The starting design was a nanobody modelled against a helical face of the exodeoxyribonuclease 7 small subunit from Cyanophyceae. All structures and binding effects described here were predicted by computation, not measured.

Target sequence: MSLNKSKNKSESILKDPDWTYEDTVAKAEKIINSIESGKLSLSEVFEQFQLASSYLRECERFLEQKRQEMNLSIEYLEPQLEE

Starting nanobody, numbered sequentially rather than by an antibody convention: EVQLVESGGGQVETGGSLRLSCQASGSISSLDFVAWFRQRPGKEREFVATIFTVFGIKTYGSSVKGRFTISRDNAKSTVYLQMNSLKPEDTAVYYCYAYRDDTESWGQGTQVTVSS

The binder surrounded target Phe49 with Phe33 of CDR1, framework Phe47, and Thr50 and Phe52 of CDR2. Its framework residues Phe37 and Trp106 joined Tyr97 of CDR3 against target Phe46, while CDR2 residues Phe52, Val54, Phe55 and Ile57 gathered around target Leu56. Polar links accompanied this hydrophobic surface: binder Asp32 and Lys65 formed salt bridges with target Arg57 and Glu36, respectively, and binder Tyr99 hydrogen-bonded to target Gln50.

Round 1 combined D32I, T53N, I57L and Y97D, and was strongly disfavored by the calculation. The variant could not be placed reliably on the target. Plausible costs were removing the charge that paired with target Arg57 and replacing the ring against target Phe46 with a carboxylate.

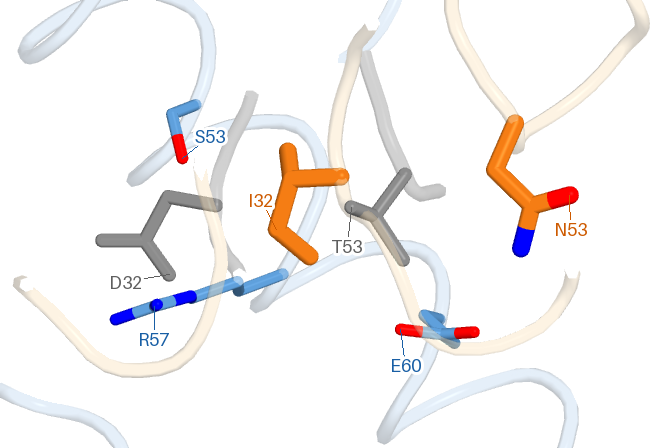
D32I and T53N near target Ser53, Arg57 and Glu60, with old side chains gray, new ones orange and target residues blue. Dashes in these pictures mark polar contacts in a single prediction; the text follows the consensus of the predictions, so the two can differ.

In round 2, L31Q, T50S, F52Y and F55Y were also heavily disfavored, leaving no dependable pose. Both binder phenylalanines had rested on largely nonpolar surface around target Leu56, where added hydroxyls may have lacked hydrogen-bond partners.

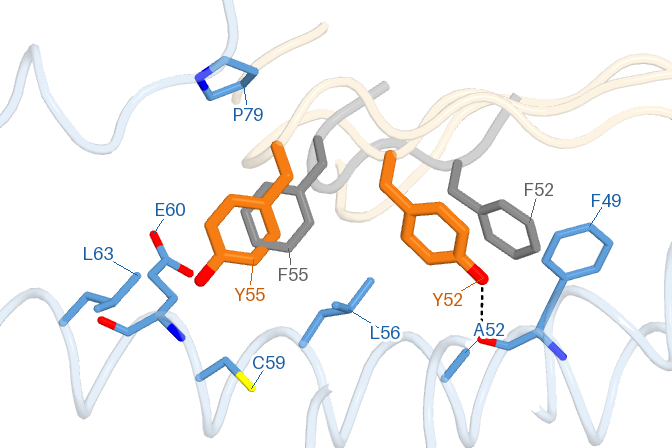
F55Y and F52Y beside target Phe49, Leu56 and Leu63.

Round 3 tried T50R, F52Y, Y97M and Y99H, which the calculation disfavored by a wide margin. The new contacts were uncertain. Binder Thr50 had lain against target Phe49, a site perhaps ill suited to a long, charged arginine, although any of the substitutions could have contributed.

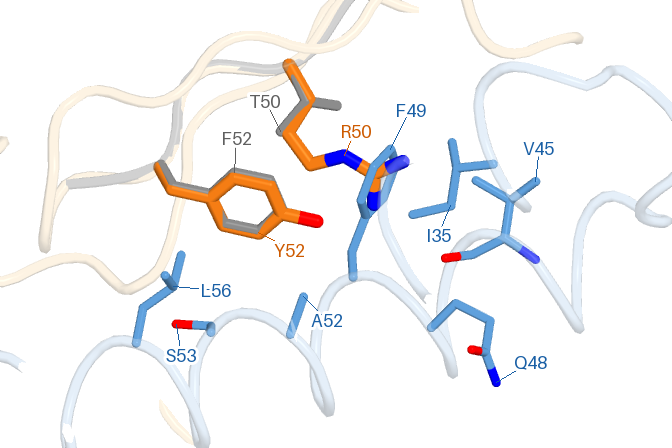
F52Y and T50R, laid onto the earlier pose, near target Val45, Phe49 and Leu56.

The CDR2 pair V54A and T59I, in round 4, was favored. Binder Thr59 had touched target Ile32 and Glu36; the larger, nonpolar isoleucine kept both and also reached target Ile35. Binder Ala54 retained target Leu56 and Arg57 but, in this model, lacked valine's contact with Glu60, and the backbone hydrogen bond from binder Tyr60 to target Glu36 disappeared. Better hydrophobic packing may have outweighed these losses, though neither substitution was tested alone. Both entered the baseline, the design on which subsequent changes were made.

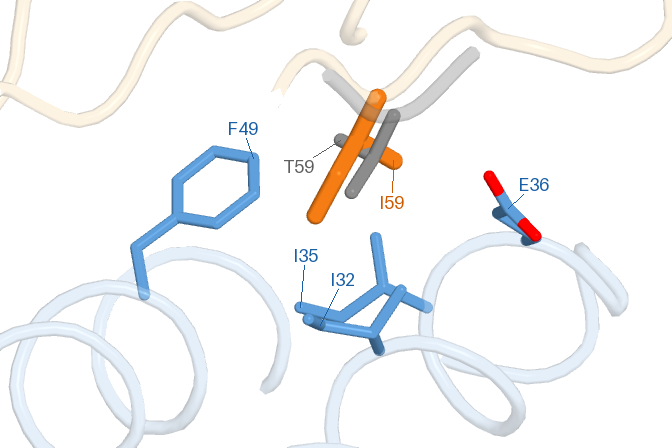
T59I among target Ile32, Ile35, Glu36 and Phe49.

Round 5 introduced F55H, I57Y, I59V and Y97W, a set strongly disfavored against that baseline. No trustworthy pose emerged. Bulkier residues facing target Leu56 and Phe46 may have crowded the interface, while valine shortened the side chain that had reached target Ile35.

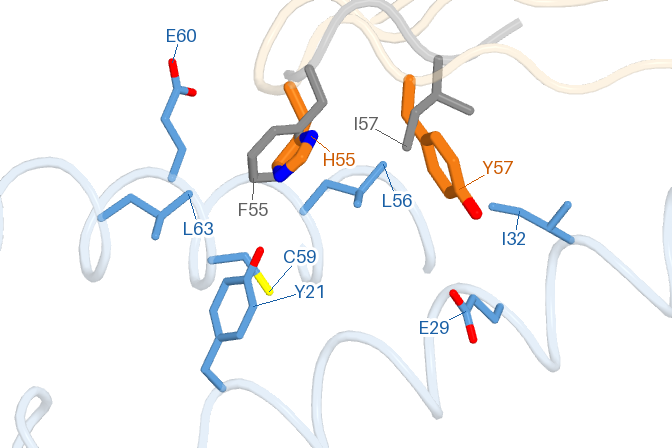
F55H and I57Y near target Ile32, Leu56 and Leu63.

F55L, alone in round 6, was favored by the calculation and carried forward. The binder's phenylalanine had spanned target Leu56, Cys59, Glu60 and Leu63. Leucine kept only Glu60 but formed a backbone hydrogen bond to it, and binder Phe37 gained contact with target Phe49. The smaller side chain may have let the binder settle better despite covering less surface itself.

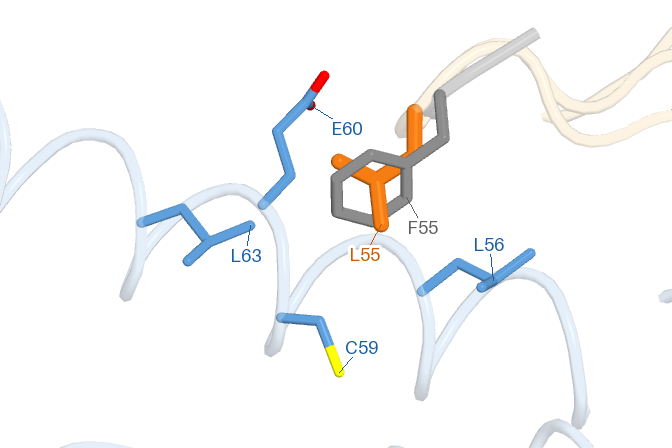
F55L beside target Leu56, Cys59, Glu60 and Leu63.

Round 7 tested Y99H in CDR3, which was neither favored nor disfavored and was not kept. Histidine still leaned on target Gln50 but lost tyrosine's hydrogen bond, suggesting that this bond added little to predicted binding.

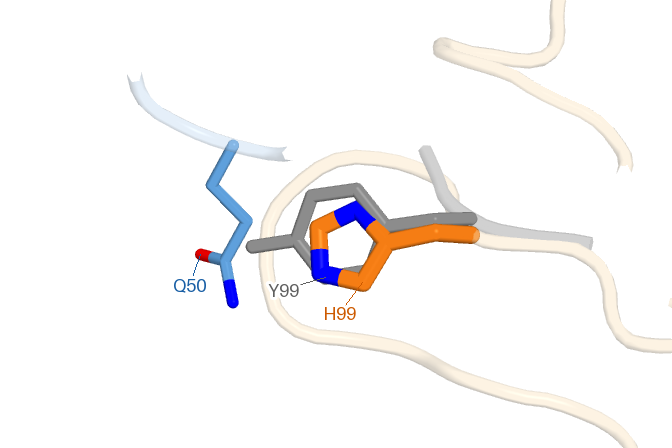
Y99H next to target Gln50.

With D32N, A35G, F52I and Y97W, round 8 was sharply disfavored. Neutral Asn32 on the binder only grazed target Arg57, giving up the salt bridge, and binder Ile52 missed target Ala52, which phenylalanine had reached. The hydrogen bond from binder Leu55 to target Glu60 also vanished. Binder Trp97 gained target Phe49, but binder Phe37 and position 35 lost touch with it, so a new contact did not mean a better overall fit.

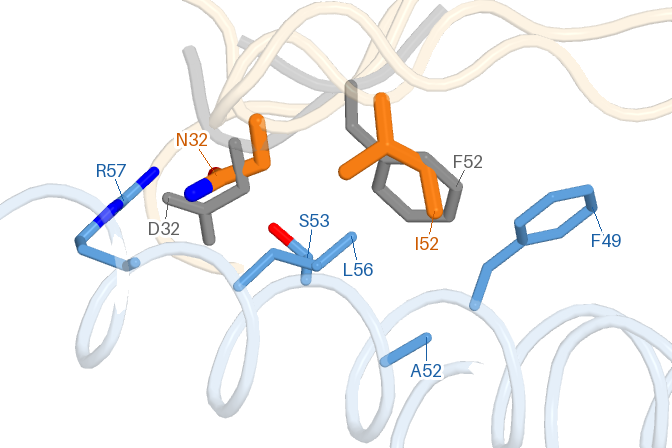
F52I and D32N near target Phe49, Ala52 and Arg57.

Round 9 paired T53Y with I57N and was strongly disfavored. Binder Tyr53 found no lasting partner, while Asn57 kept isoleucine's contact with target Leu56 and added target Ile32. Placing a polar amide between those hydrocarbons was probably costly, and binder Leu55 again lost its hydrogen bond.

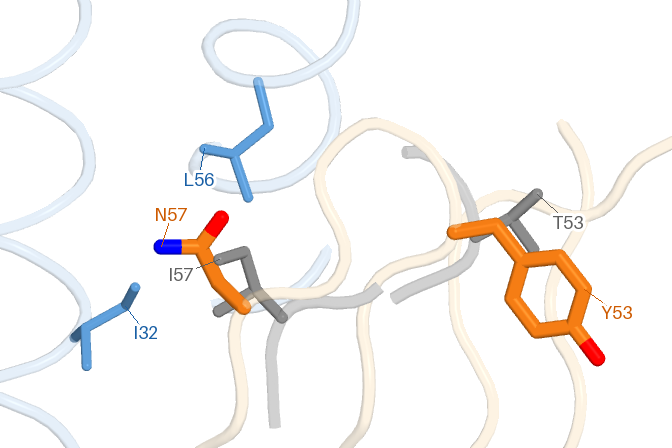
I57N and T53Y with target Ile32 and Leu56.

D32I, T50V, F52G and I57H followed in round 10, and the calculation heavily disfavored them. The pose was unresolved, but glycine removed the binder ring that had spanned target Phe49, Ala52, Ser53 and Leu56, potentially leaving a cavity and loosening CDR2.

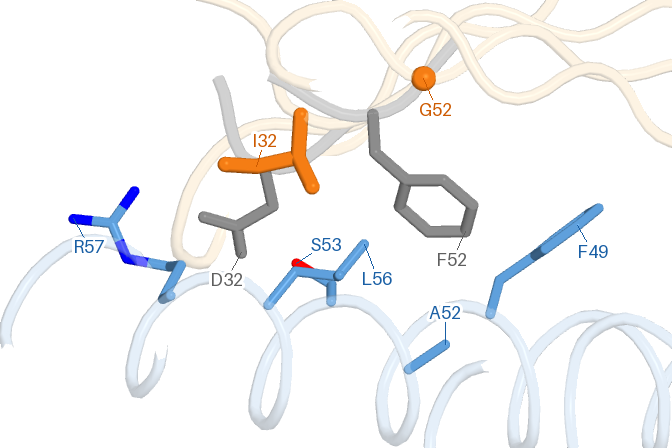
F52G and D32I near target Phe49, Leu56 and Arg57.

Round 11, comprising F52L, A54N, K58H and Y97I, was greatly disfavored too, with no reliable placement. Aliphatic chains replaced the binder rings facing target Phe49 and Phe46, so hydrophobicity without the same shape may have been insufficient.

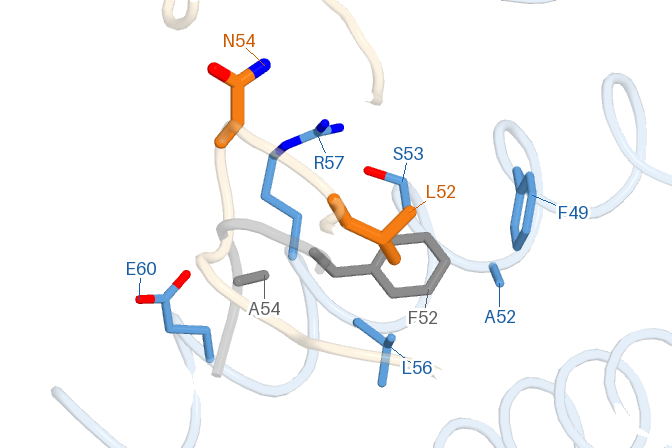
F52L and A54N beside target Phe49, Leu56 and Glu60.

For round 12, the substitutions were F52V, A54L, L55F and Y97T, and the calculation strongly disfavored the result. New contacts could not be assigned. The set shrank the same two aromatic positions and reversed round 6, giving several possible causes.

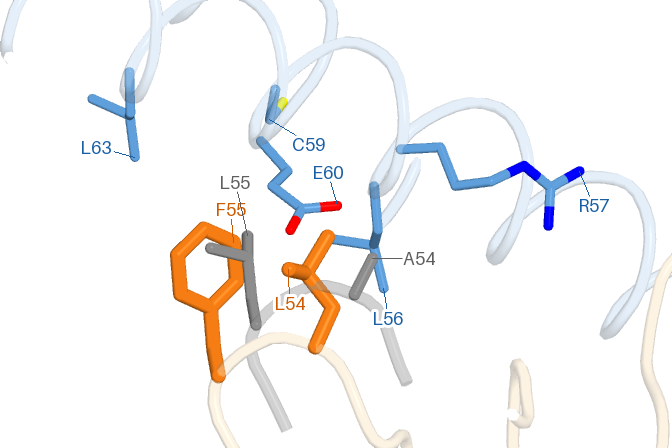
A54L and L55F near target Leu56, Arg57 and Glu60.

Round 13 brought F33M, L55Y, I57V and I59T, together disfavored by a large margin. Binder Met33 lost target Gln50, and binder Thr59 lost target Ile35 and Phe49, both touched by isoleucine in the baseline. Binder Tyr55 reached target Leu56, Cys59 and Leu63 but gave up the bond to Glu60, consistent with a large ring being unhelpful there.

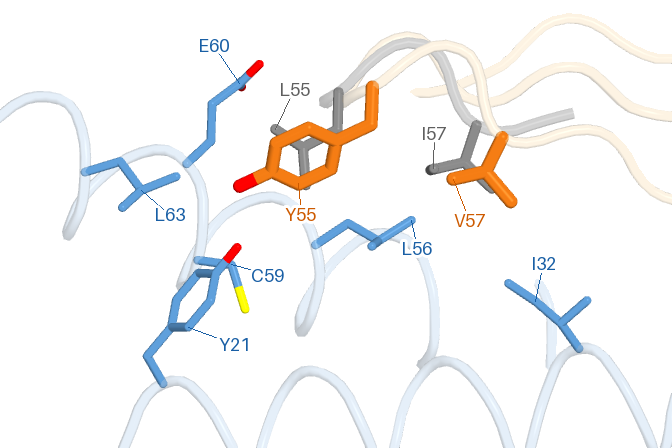
L55Y and I57V among target Ile32, Leu56, Cys59 and Leu63.

In round 14, I57A, K58R, I59Y and D102S were disfavored, though less severely. Binder Ala57 merely brushed target Leu56, and binder Tyr59 kept only target Ile32 from isoleucine's partners. Thinner hydrophobic packing seemed the likeliest cost, since the binder's Arg58 and Ser102 made no persistent contact.

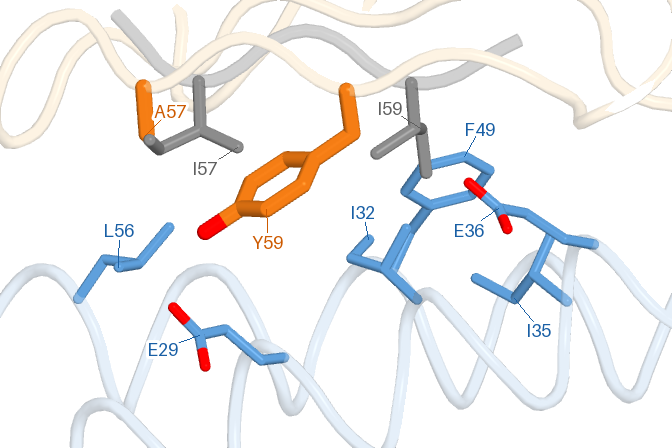
I59Y and I57A near target Ile32, Ile35 and Leu56.

Round 15 made A54L and I59L, which the calculation strongly disfavored, yielding no credible pose. Leucine may have been too large where binder Ala54 met target Leu56, Arg57 and Glu60, or its branching may have fitted target Ile32 and Ile35 less well than isoleucine's.

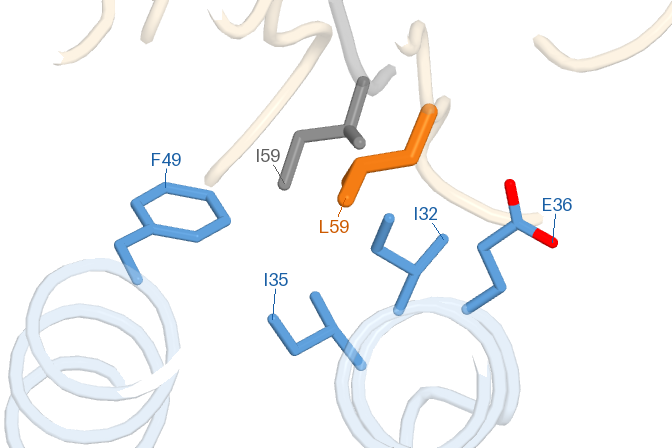
I59L beside target Ile32, Ile35, Glu36 and Phe49.

Round 16 combined F33Y, T50V, Y99H and D101T; the set was favored and became the baseline. Binder Tyr33 kept its ring on target Phe49 and added a hydrogen bond to target Gln50. Binder His99 also bonded to that glutamine, unlike in round 7, and Thr101 lightly touched it where aspartate had made no stable contact. Binder Val50 preserved threonine's contact with target Phe49, with a methyl replacing the hydroxyl; binder Ala35 now pressed on that ring, while binder Ile59 left it. Less polar surroundings for the ring and better partners for the amide could explain the gain, but no single substitution could be credited.

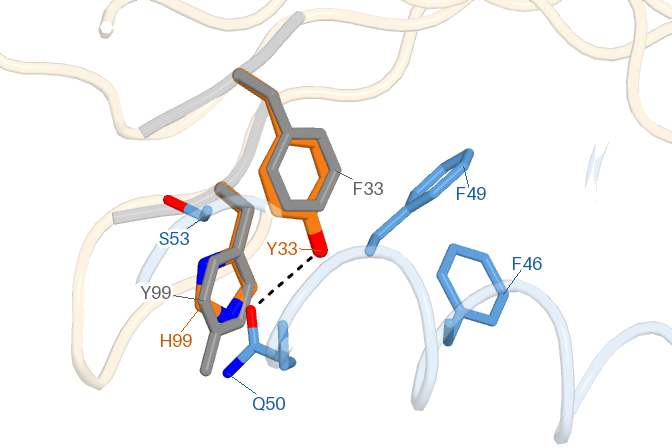
F33Y and Y99H near target Phe46, Phe49 and Gln50.

Y33E, F52G, I57V and I59W, in round 17, were heavily disfavored. Although the pose was uncertain, the set removed two binder rings from around target Phe49 and introduced a bulky tryptophan where isoleucine had fitted, all plausible penalties.

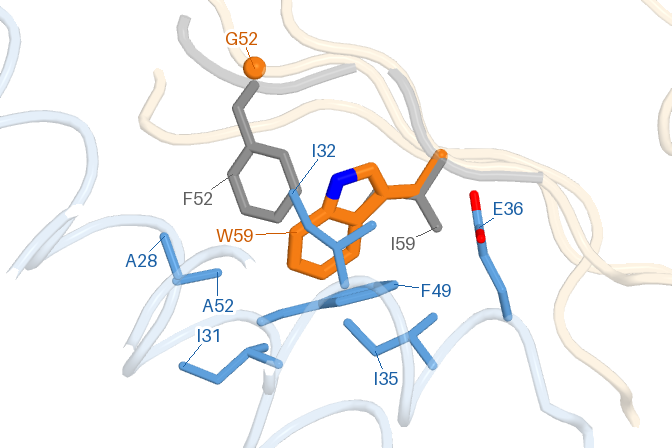
I59W and F52G, laid onto the earlier pose, near target Ile32, Ile35 and Phe49.

The best design came from round 16 and was strongly favored over the start. It carried F33Y, T50V, V54A, F55L, T59I, Y99H and D101T, and its interface was predicted with confidence.

Final sequence: EVQLVESGGGQVETGGSLRLSCQASGSISSLDYVAWFRQRPGKEREFVAVIFTALGIKIYGSSVKGRFTISRDNAKSTVYLQMNSLKPEDTAVYYCYAHRTDTESWGQGTQVTVSS

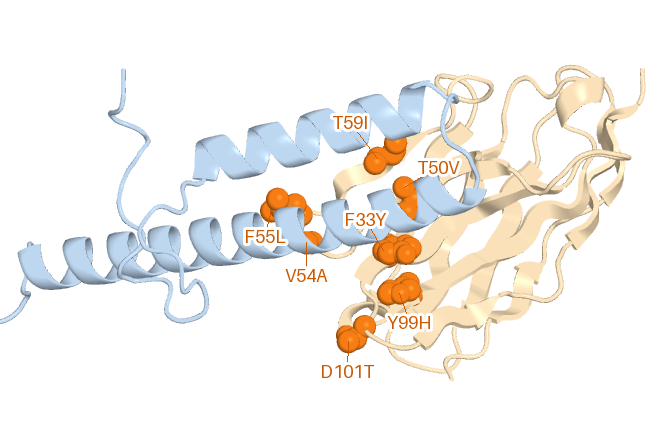
The final complex, with the target pale blue, the binder pale orange and side chains differing from the start as orange spheres.

For this target, the predictions favored close nonpolar packing: binder Tyr33, Ala35, Phe37, Phe47, Val50 and Phe52 around target Phe49, and binder Phe37, Tyr97 and Trp106 against target Phe46. In CDR2 they favored a small residue at 54, leucine over a ring at 55, and isoleucines at 57 and 59, facing target Leu56 and the target's Ile32 and Ile35, respectively. Polar partners belonged opposite target Gln50 (binder Tyr33 and His99), Glu60 (binder Leu55, by a backbone hydrogen bond) and Glu36 (binder Lys65). The predictions argued against replacing binder Phe52 or Tyr97, making position 57 polar or small, and enlarging positions 54 or 59, although those changes were only ever tested alongside others.